Interviewer: How does a nanobody grip a mostly helical patch where greasy side chains sit among acidic, basic and polar ones? The target is a UPF0033 domain-containing protein.

Target sequence: MTDAPATDRTLDCKGLLCPMPIVKLSKMIKEMASGEVVVLEATDPGAVPDVIAWSKNTGHPLIAQDQEGKVMRFWIRKA

Starting nanobody: EVQLAESGGGLVEPGGSLRLSCAASGRGLSIYYMGWGRQAPGKQRELVATIHDGGNTDYVDSVKGRFTISRDNAKNTVYLQMNSLKPEDTAVYYCNALYIDYDYDYDFSWGQGTQVTVSS

Backbone model:
């Protein structure tokens, strides 16, 4: 199964050190409407536990993730 | 809201050392990351070093092997030990923190900055 969720926003955090991906995600999510989906792209391996903790703490579900090479992608829906 | 207070900047000769400190204060803090950025004249602010609340650290390539970040979680204080300083390290250094209040979203804050000047 290779279908990515429908995506309303893209957040490019490739090349950024943690915690910058979740800093940018926190800012983006405030601009989103409930139900919209953002895909976050990151290359710092620390983004994996950061995004998981972020989703749990904020209540915005992480609905999918994958990794292609060094690029990790996270799909987050605004609750 | 968190307040960040930097100290330890100054004038130092090339090859010298400085130690920066930054204390965080505020009600109900849960500080996930602390770190340091810097802004040199005519350049954009860049992240320099970060430290996770579990102790994991990361650095930009230009400072690896010369700078060491550490934190004292009991005091909500982060330190940056800067060794083998170069004129290129001249910048205003800003402390930062990523934190969550008990019922709030994640917030990211910068301090007011402390000047580091490396000059002959």
């Amino acid at each position: 199964m290779t279908d990515a969720p429908a995506t309303d926003r893209t957040l490019d955090c490739k090349g950024l050190l943690c915690p910058m991906p979740i800093v940018k995600l926190s800012k983006m999510i405030k601009e989103m409407a409930s139900g919209e989906v953002v895909v976050l792209e990151a290359t710092d391996p620390g983004a994996v536990p950061d995004v998981i903790a972020w989703s749990k703490n904020t209540g915005h579900p992480l609905i999918a993730q994958d990794q292609e090479g060094k690029v990790m992608r996270f799909w987050i829906r605004k609750a | 809201e968190v307040q960040l207070a930097e100290s330890g900047g100054g004038l130092v000769e090339p090859g010298g050392s400085l130690r920066l400190s930054c204390a965080a204060s505020g009600r109900g803090l849960s500080i996930y990351y602390m770190g340091w950025g810097r802004q040199a004249p005519g350049k954009q602010r860049e992240l320099v070093a970060t430290i996770h609340d579990g102790g994991n650290t990361d650095y930009v390539d230009s400072v690896k092997g010369r700078f060491t970040i550490s934190r004292d979680n009991a005091k909500n204080t982060v330190y940056l030990q800067m060794n083998s300083l170069k004129p290129e390290d001249t910048a205003v250094y800003y402390c930062n923190a990523l934190y969550i209040d008990y019922d709030y979203d994640y917030d990211f804050s910068w301090g007011q900055g402390t000047q580091v000047t490396v000059s002959s």

Designer: It has to cover the nonpolar surface while giving buried polar groups a partner. All structures and binding outcomes here are computed estimates, and none has been measured. Residues are numbered sequentially along each chain, without an antibody scheme.

Interviewer: The first variant mutates the binder with Y32H in CDR1, plus D105F and F108L in CDR3. How does it fare?

Designer: It ranks worse than the start. Y32 lies against target I22 and hydrogen-bonds to target D50, while histidine keeps no steady contact. L108 only grazes target M20 and V23, which phenylalanine covers. F105 reaches target K30, but that apparently cannot offset the losses.

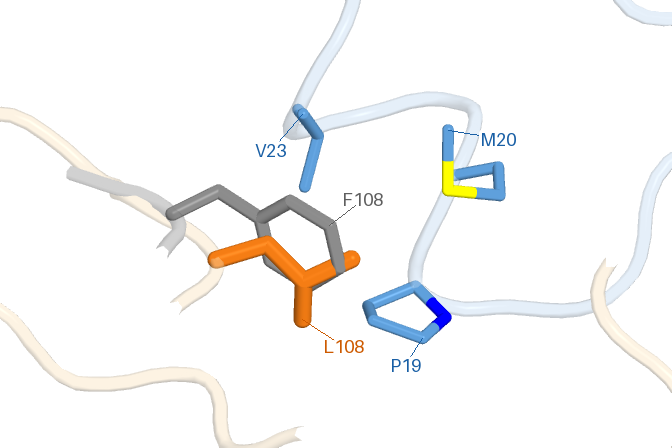
F108L beside target P19, M20 and V23, with the old side chain gray, the new one orange and target residues blue. Here and below, any dashes link polar atoms that lie close in one sampled model; some don't hold up in repeat predictions, and the text doesn't count them.

Interviewer: What about D58I in CDR2, with L98F and F108I in CDR3?

Designer: Predicted affinity falls. I58 adds contact with target C18, but F98 loses target P19 and I108 loses target M20. Binder T50 also drops its hydrogen bond to the target C18 backbone. Nonpolar shape may matter here, though the mutations cannot be judged separately.

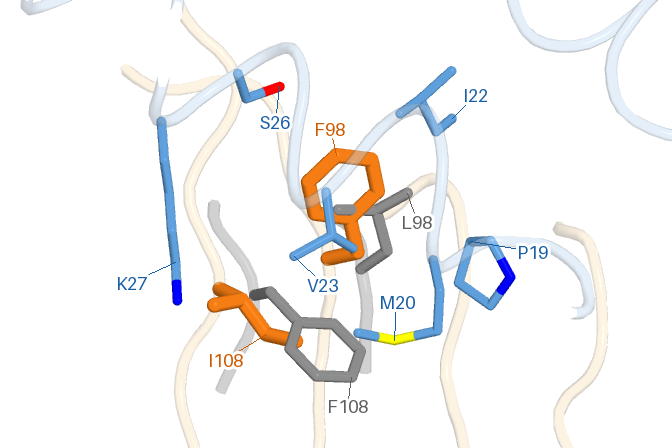
L98F and F108I near target P19, M20, I22 and V23.

Interviewer: And D58R alone?

Designer: Predicted affinity rises, making this the best design so far. The aspartate touches target L17 but sits near the like charge of target D44. Arginine forms a salt bridge with D44, probably turning repulsion into attraction.

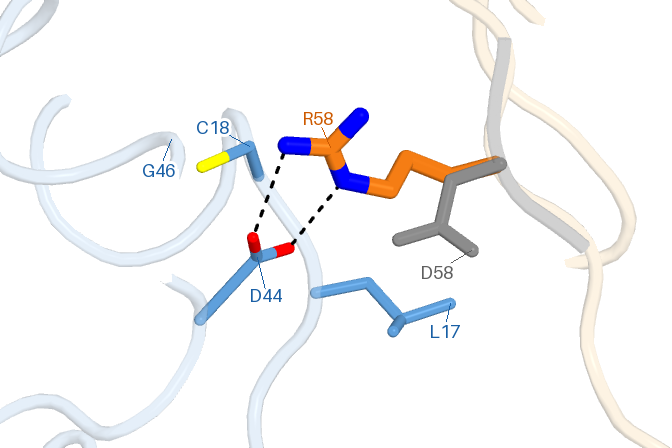
D58R with target L17, C18 and D44.

Interviewer: Keeping R58, what does Y33R do in CDR1?

Designer: It ranks far worse, and no reliable binding arrangement emerges. Y33 rests on target C18 and P19 while hydrogen-bonding to target D50. Arginine could in principle pair with that acid, but presumably cannot replace the ring's fit.

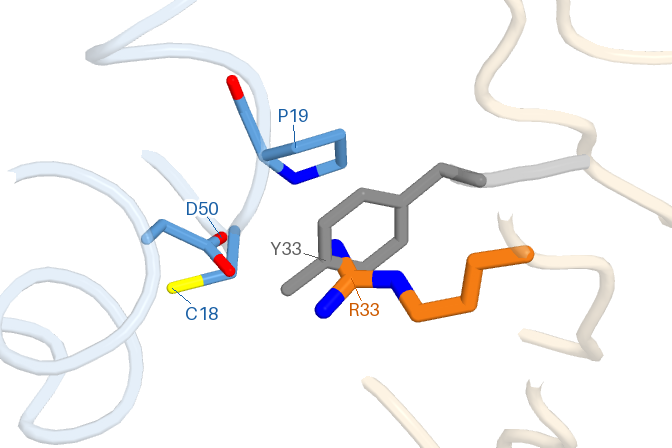
Y33R with target C18, P19 and D50.

Interviewer: Next, Y32N with Y104F and Y106F in CDR3?

Designer: The combination is computed to be unfavorable. N32 loses tyrosine's hold on target I22 and D50. Position 104 stays peripheral, while F106 still covers target I22, W54, N57 and T58 but gives up a hydrogen bond to N57. Either polar loss could contribute.

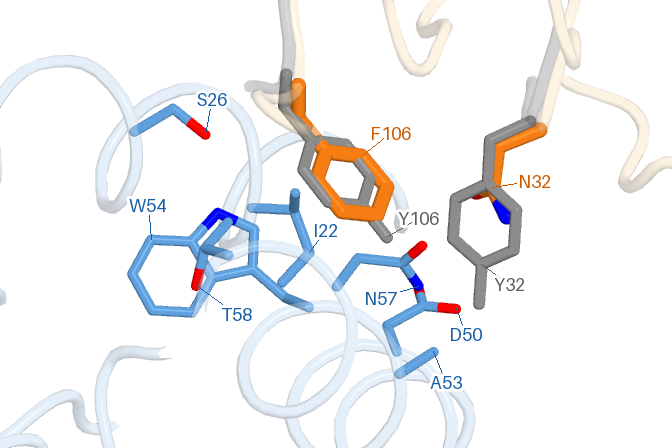
Y106F and Y32N near target I22, D50, W54 and N57.

Interviewer: What happens with R58W?

Designer: Predicted affinity falls sharply, and the binder's placement becomes uncertain. Tryptophan is bulky and neutral, so it cannot reproduce the salt bridge to target D44, a plausible cause.

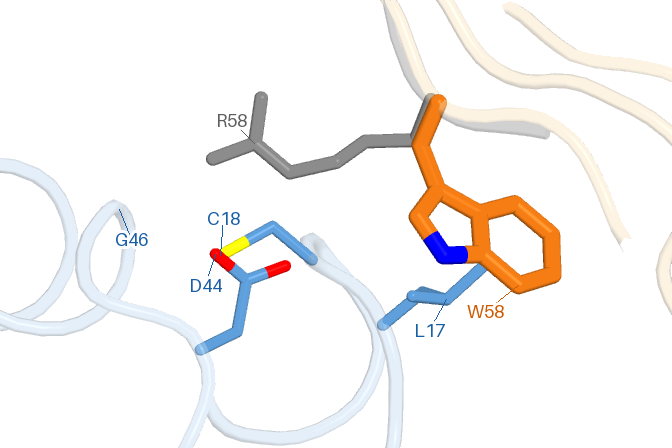
R58W laid onto the earlier design's pose, near target L17, C18 and D44.

Interviewer: And L98V?

Designer: That is expected to hurt a great deal. Leucine spans target P19, I22 and V23, whereas the shorter valine misses I22. Binder L47 and R58 also lose packing against target L17 and D44, respectively, suggesting that leucine's reach helps seat the whole interface.

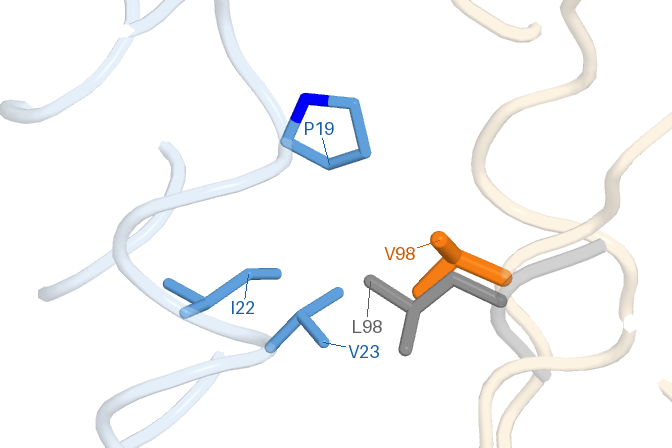
L98V with target P19, I22 and V23.

Interviewer: How about Y104S?

Designer: It ranks about the same and is not kept. Tyrosine and serine both merely brush target N57 and T58, so the ring seems to contribute little.

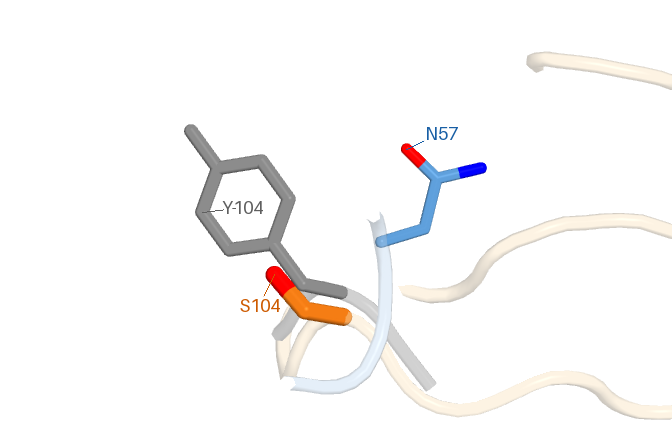
Y104S beside target N57.

Interviewer: Now D103Y, Y104R and Y106F together, all in CDR3?

Designer: This variant ranks better and becomes the best design so far. R104 lies against target N57 and hydrogen-bonds to it, while F106 keeps its packing but drops its own bond to N57. Position 103 has no steady contact before or after. Binder Y32 also gains target A53, and binder I100 gains target N57. Arginine may take over the polar job, but no single mutation can be credited.

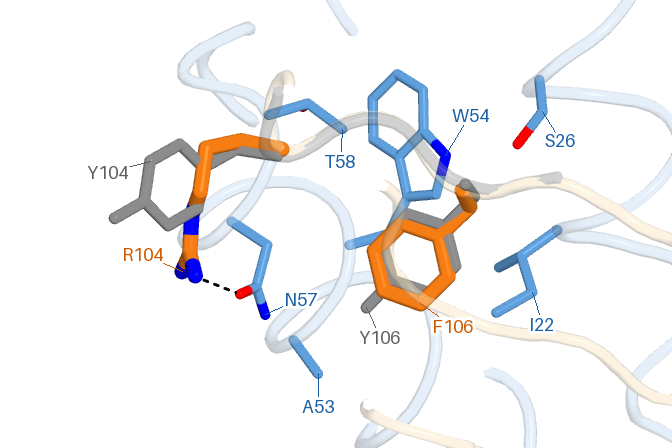
Y106F and Y104R near target I22, W54, N57 and T58.

Interviewer: With those three carried forward, what does Y32L do?

Designer: It lowers predicted affinity. Tyrosine covers target I22, D50 and A53 and hydrogen-bonds to D50, while leucine only skims I22 and D50. This spot appears to need both the ring's reach and its hydroxyl.

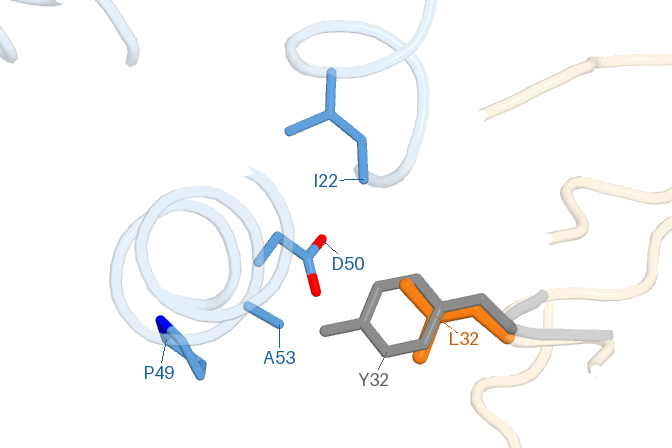
Y32L with target I22, D50 and A53.

Interviewer: And Y102E in CDR3?

Designer: Predicted affinity is essentially unchanged, so Y102 stays. Neither side chain steadily touches the target, which may be why even a new charge is tolerated.

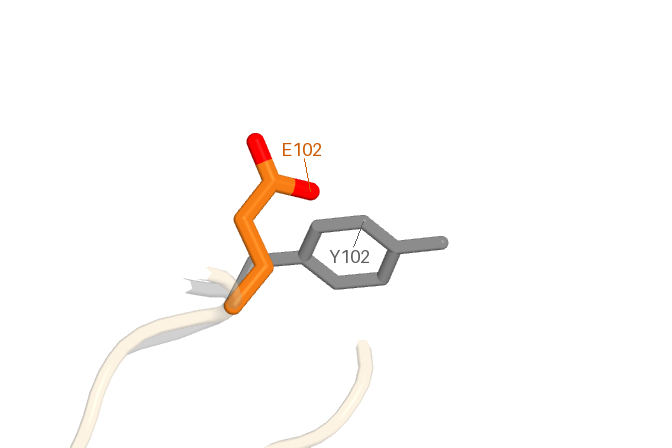
Y102E, with no target residue close enough to be drawn.

Interviewer: What of I100W, R104K and F106Y?

Designer: Together they are computed to be strongly unfavorable. W100 touches target N57 as isoleucine does, but K104 loses arginine's hold on it. Y106 regains a hydrogen bond to N57 yet leaves target I22. Positive charge alone may be insufficient at 104, though the other mutations cloud that reading.

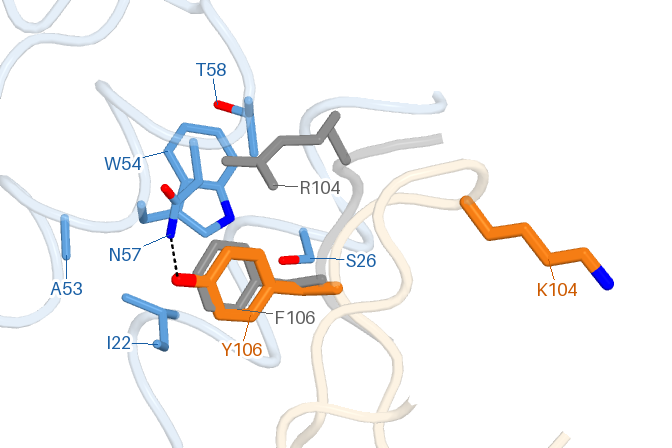
F106Y and R104K near target I22, W54, N57 and T58.

Interviewer: Then Y32E and Y33F, with Y59W in CDR2?

Designer: The variant ranks far worse, with no dependable model of the complex. Both hydroxyls that bond to target D50 are gone, and glutamate could repel that acid. Y59 only grazes target L17 beforehand, so tryptophan's part is unclear.

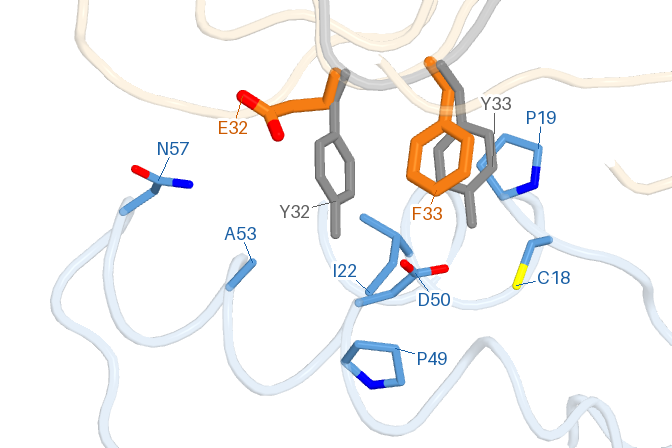
Y33F and Y32E near target C18, P19, I22 and D50.

Interviewer: How do Y33V, Y59E and F106M fare?

Designer: Predicted affinity drops steeply. V33 keeps target P19 but loses C18 and D50, and E59 no longer brushes target L17. M106 trades target I22 for a backbone hydrogen bond with target S26. Binder H52 picks up target D50, but binder T50 loses its bond to target C18, so the interface seems to settle into a poorer fit.

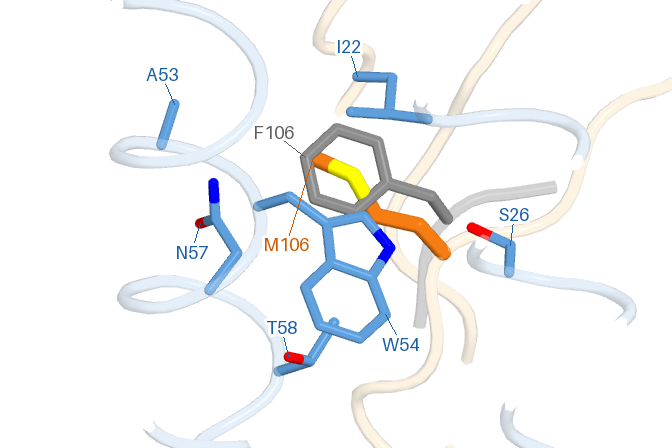
F106M near target I22, S26, W54, N57 and T58.

Interviewer: What about T50I in CDR2, with R104S and F106Y?

Designer: These are expected to hurt considerably. I50 still touches target P19 but lacks the hydroxyl to bond with the target C18 backbone. S104 gives up the bond to target N57, though Y106 supplies one. Since serine at 104 is tolerated alongside Y106 earlier, T50I is a reasonable suspect, but it is not tested alone.

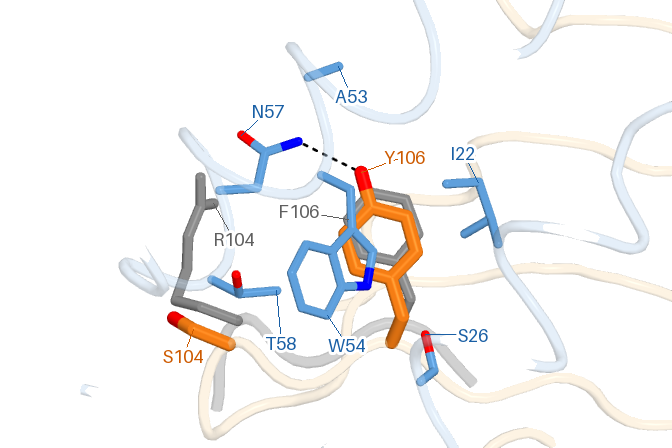
F106Y and R104S near target I22, W54, N57 and T58.

Interviewer: And T57P in the binder's CDR2?

Designer: It ranks worse. Neither residue steadily touches the target. Binder L47 gains target L17 and M20, while binder I100 loses target N57. Those shifts do not clearly explain the result, though proline may strain the backbone next to R58.

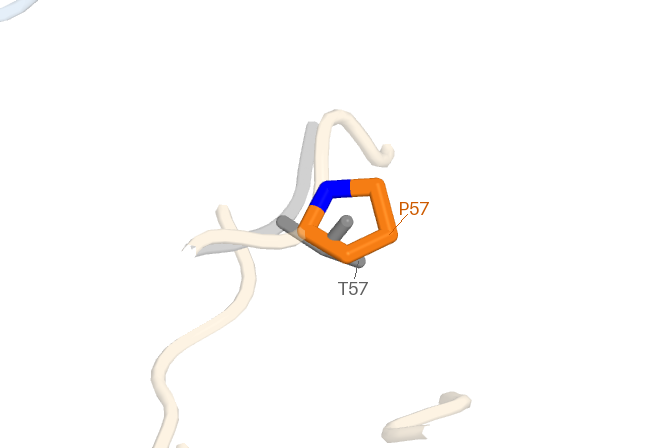
T57P, with no target residue close enough to be drawn.

Interviewer: Which design comes out best overall?

Designer: The one carrying D58R, D103Y, Y104R and Y106F. It ranks far better than the start, and its interface is predicted with confidence.

Final sequence: EVQLAESGGGLVEPGGSLRLSCAASGRGLSIYYMGWGRQAPGKQRELVATIHDGGNTRYVDSVKGRFTISRDNAKNTVYLQMNSLKPEDTAVYYCNALYIDYYRDFDFSWGQGTQVTVSS

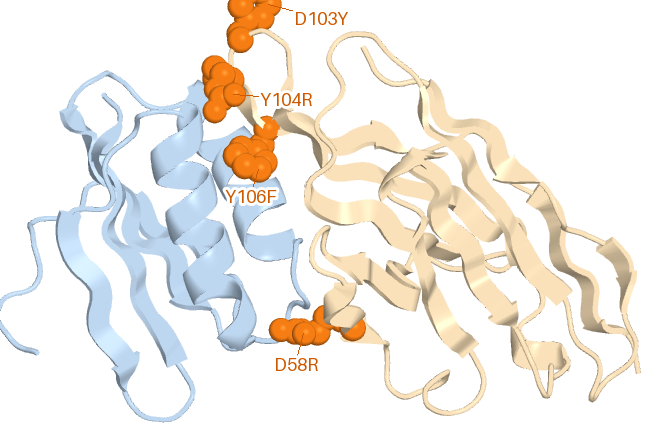
The final complex, with the target pale blue, the binder pale orange and side chains that differ from the start as orange spheres.

Interviewer: So what does this target want from a binder?

Designer: The predictions favor a closely fitted nonpolar center with polar partners around it. Binder L98 spans target P19, I22 and V23, F108 touches V23, and an aromatic ring at binder 106 covers target I22, W54 and T58. Tyrosines at binder 32 and 33 combine packing with hydrogen bonds to target D50, while binder T50 bonds to the target C18 backbone.

They also favor arginine at binder 58, facing target D44. The best design further pairs binder R104 with target N57 and binder D107 with target K30, though neither pairing is tested alone. The predictions argue against shortening L98, replacing either CDR1 tyrosine, putting an acid or tryptophan at binder 58, or placing proline just before it.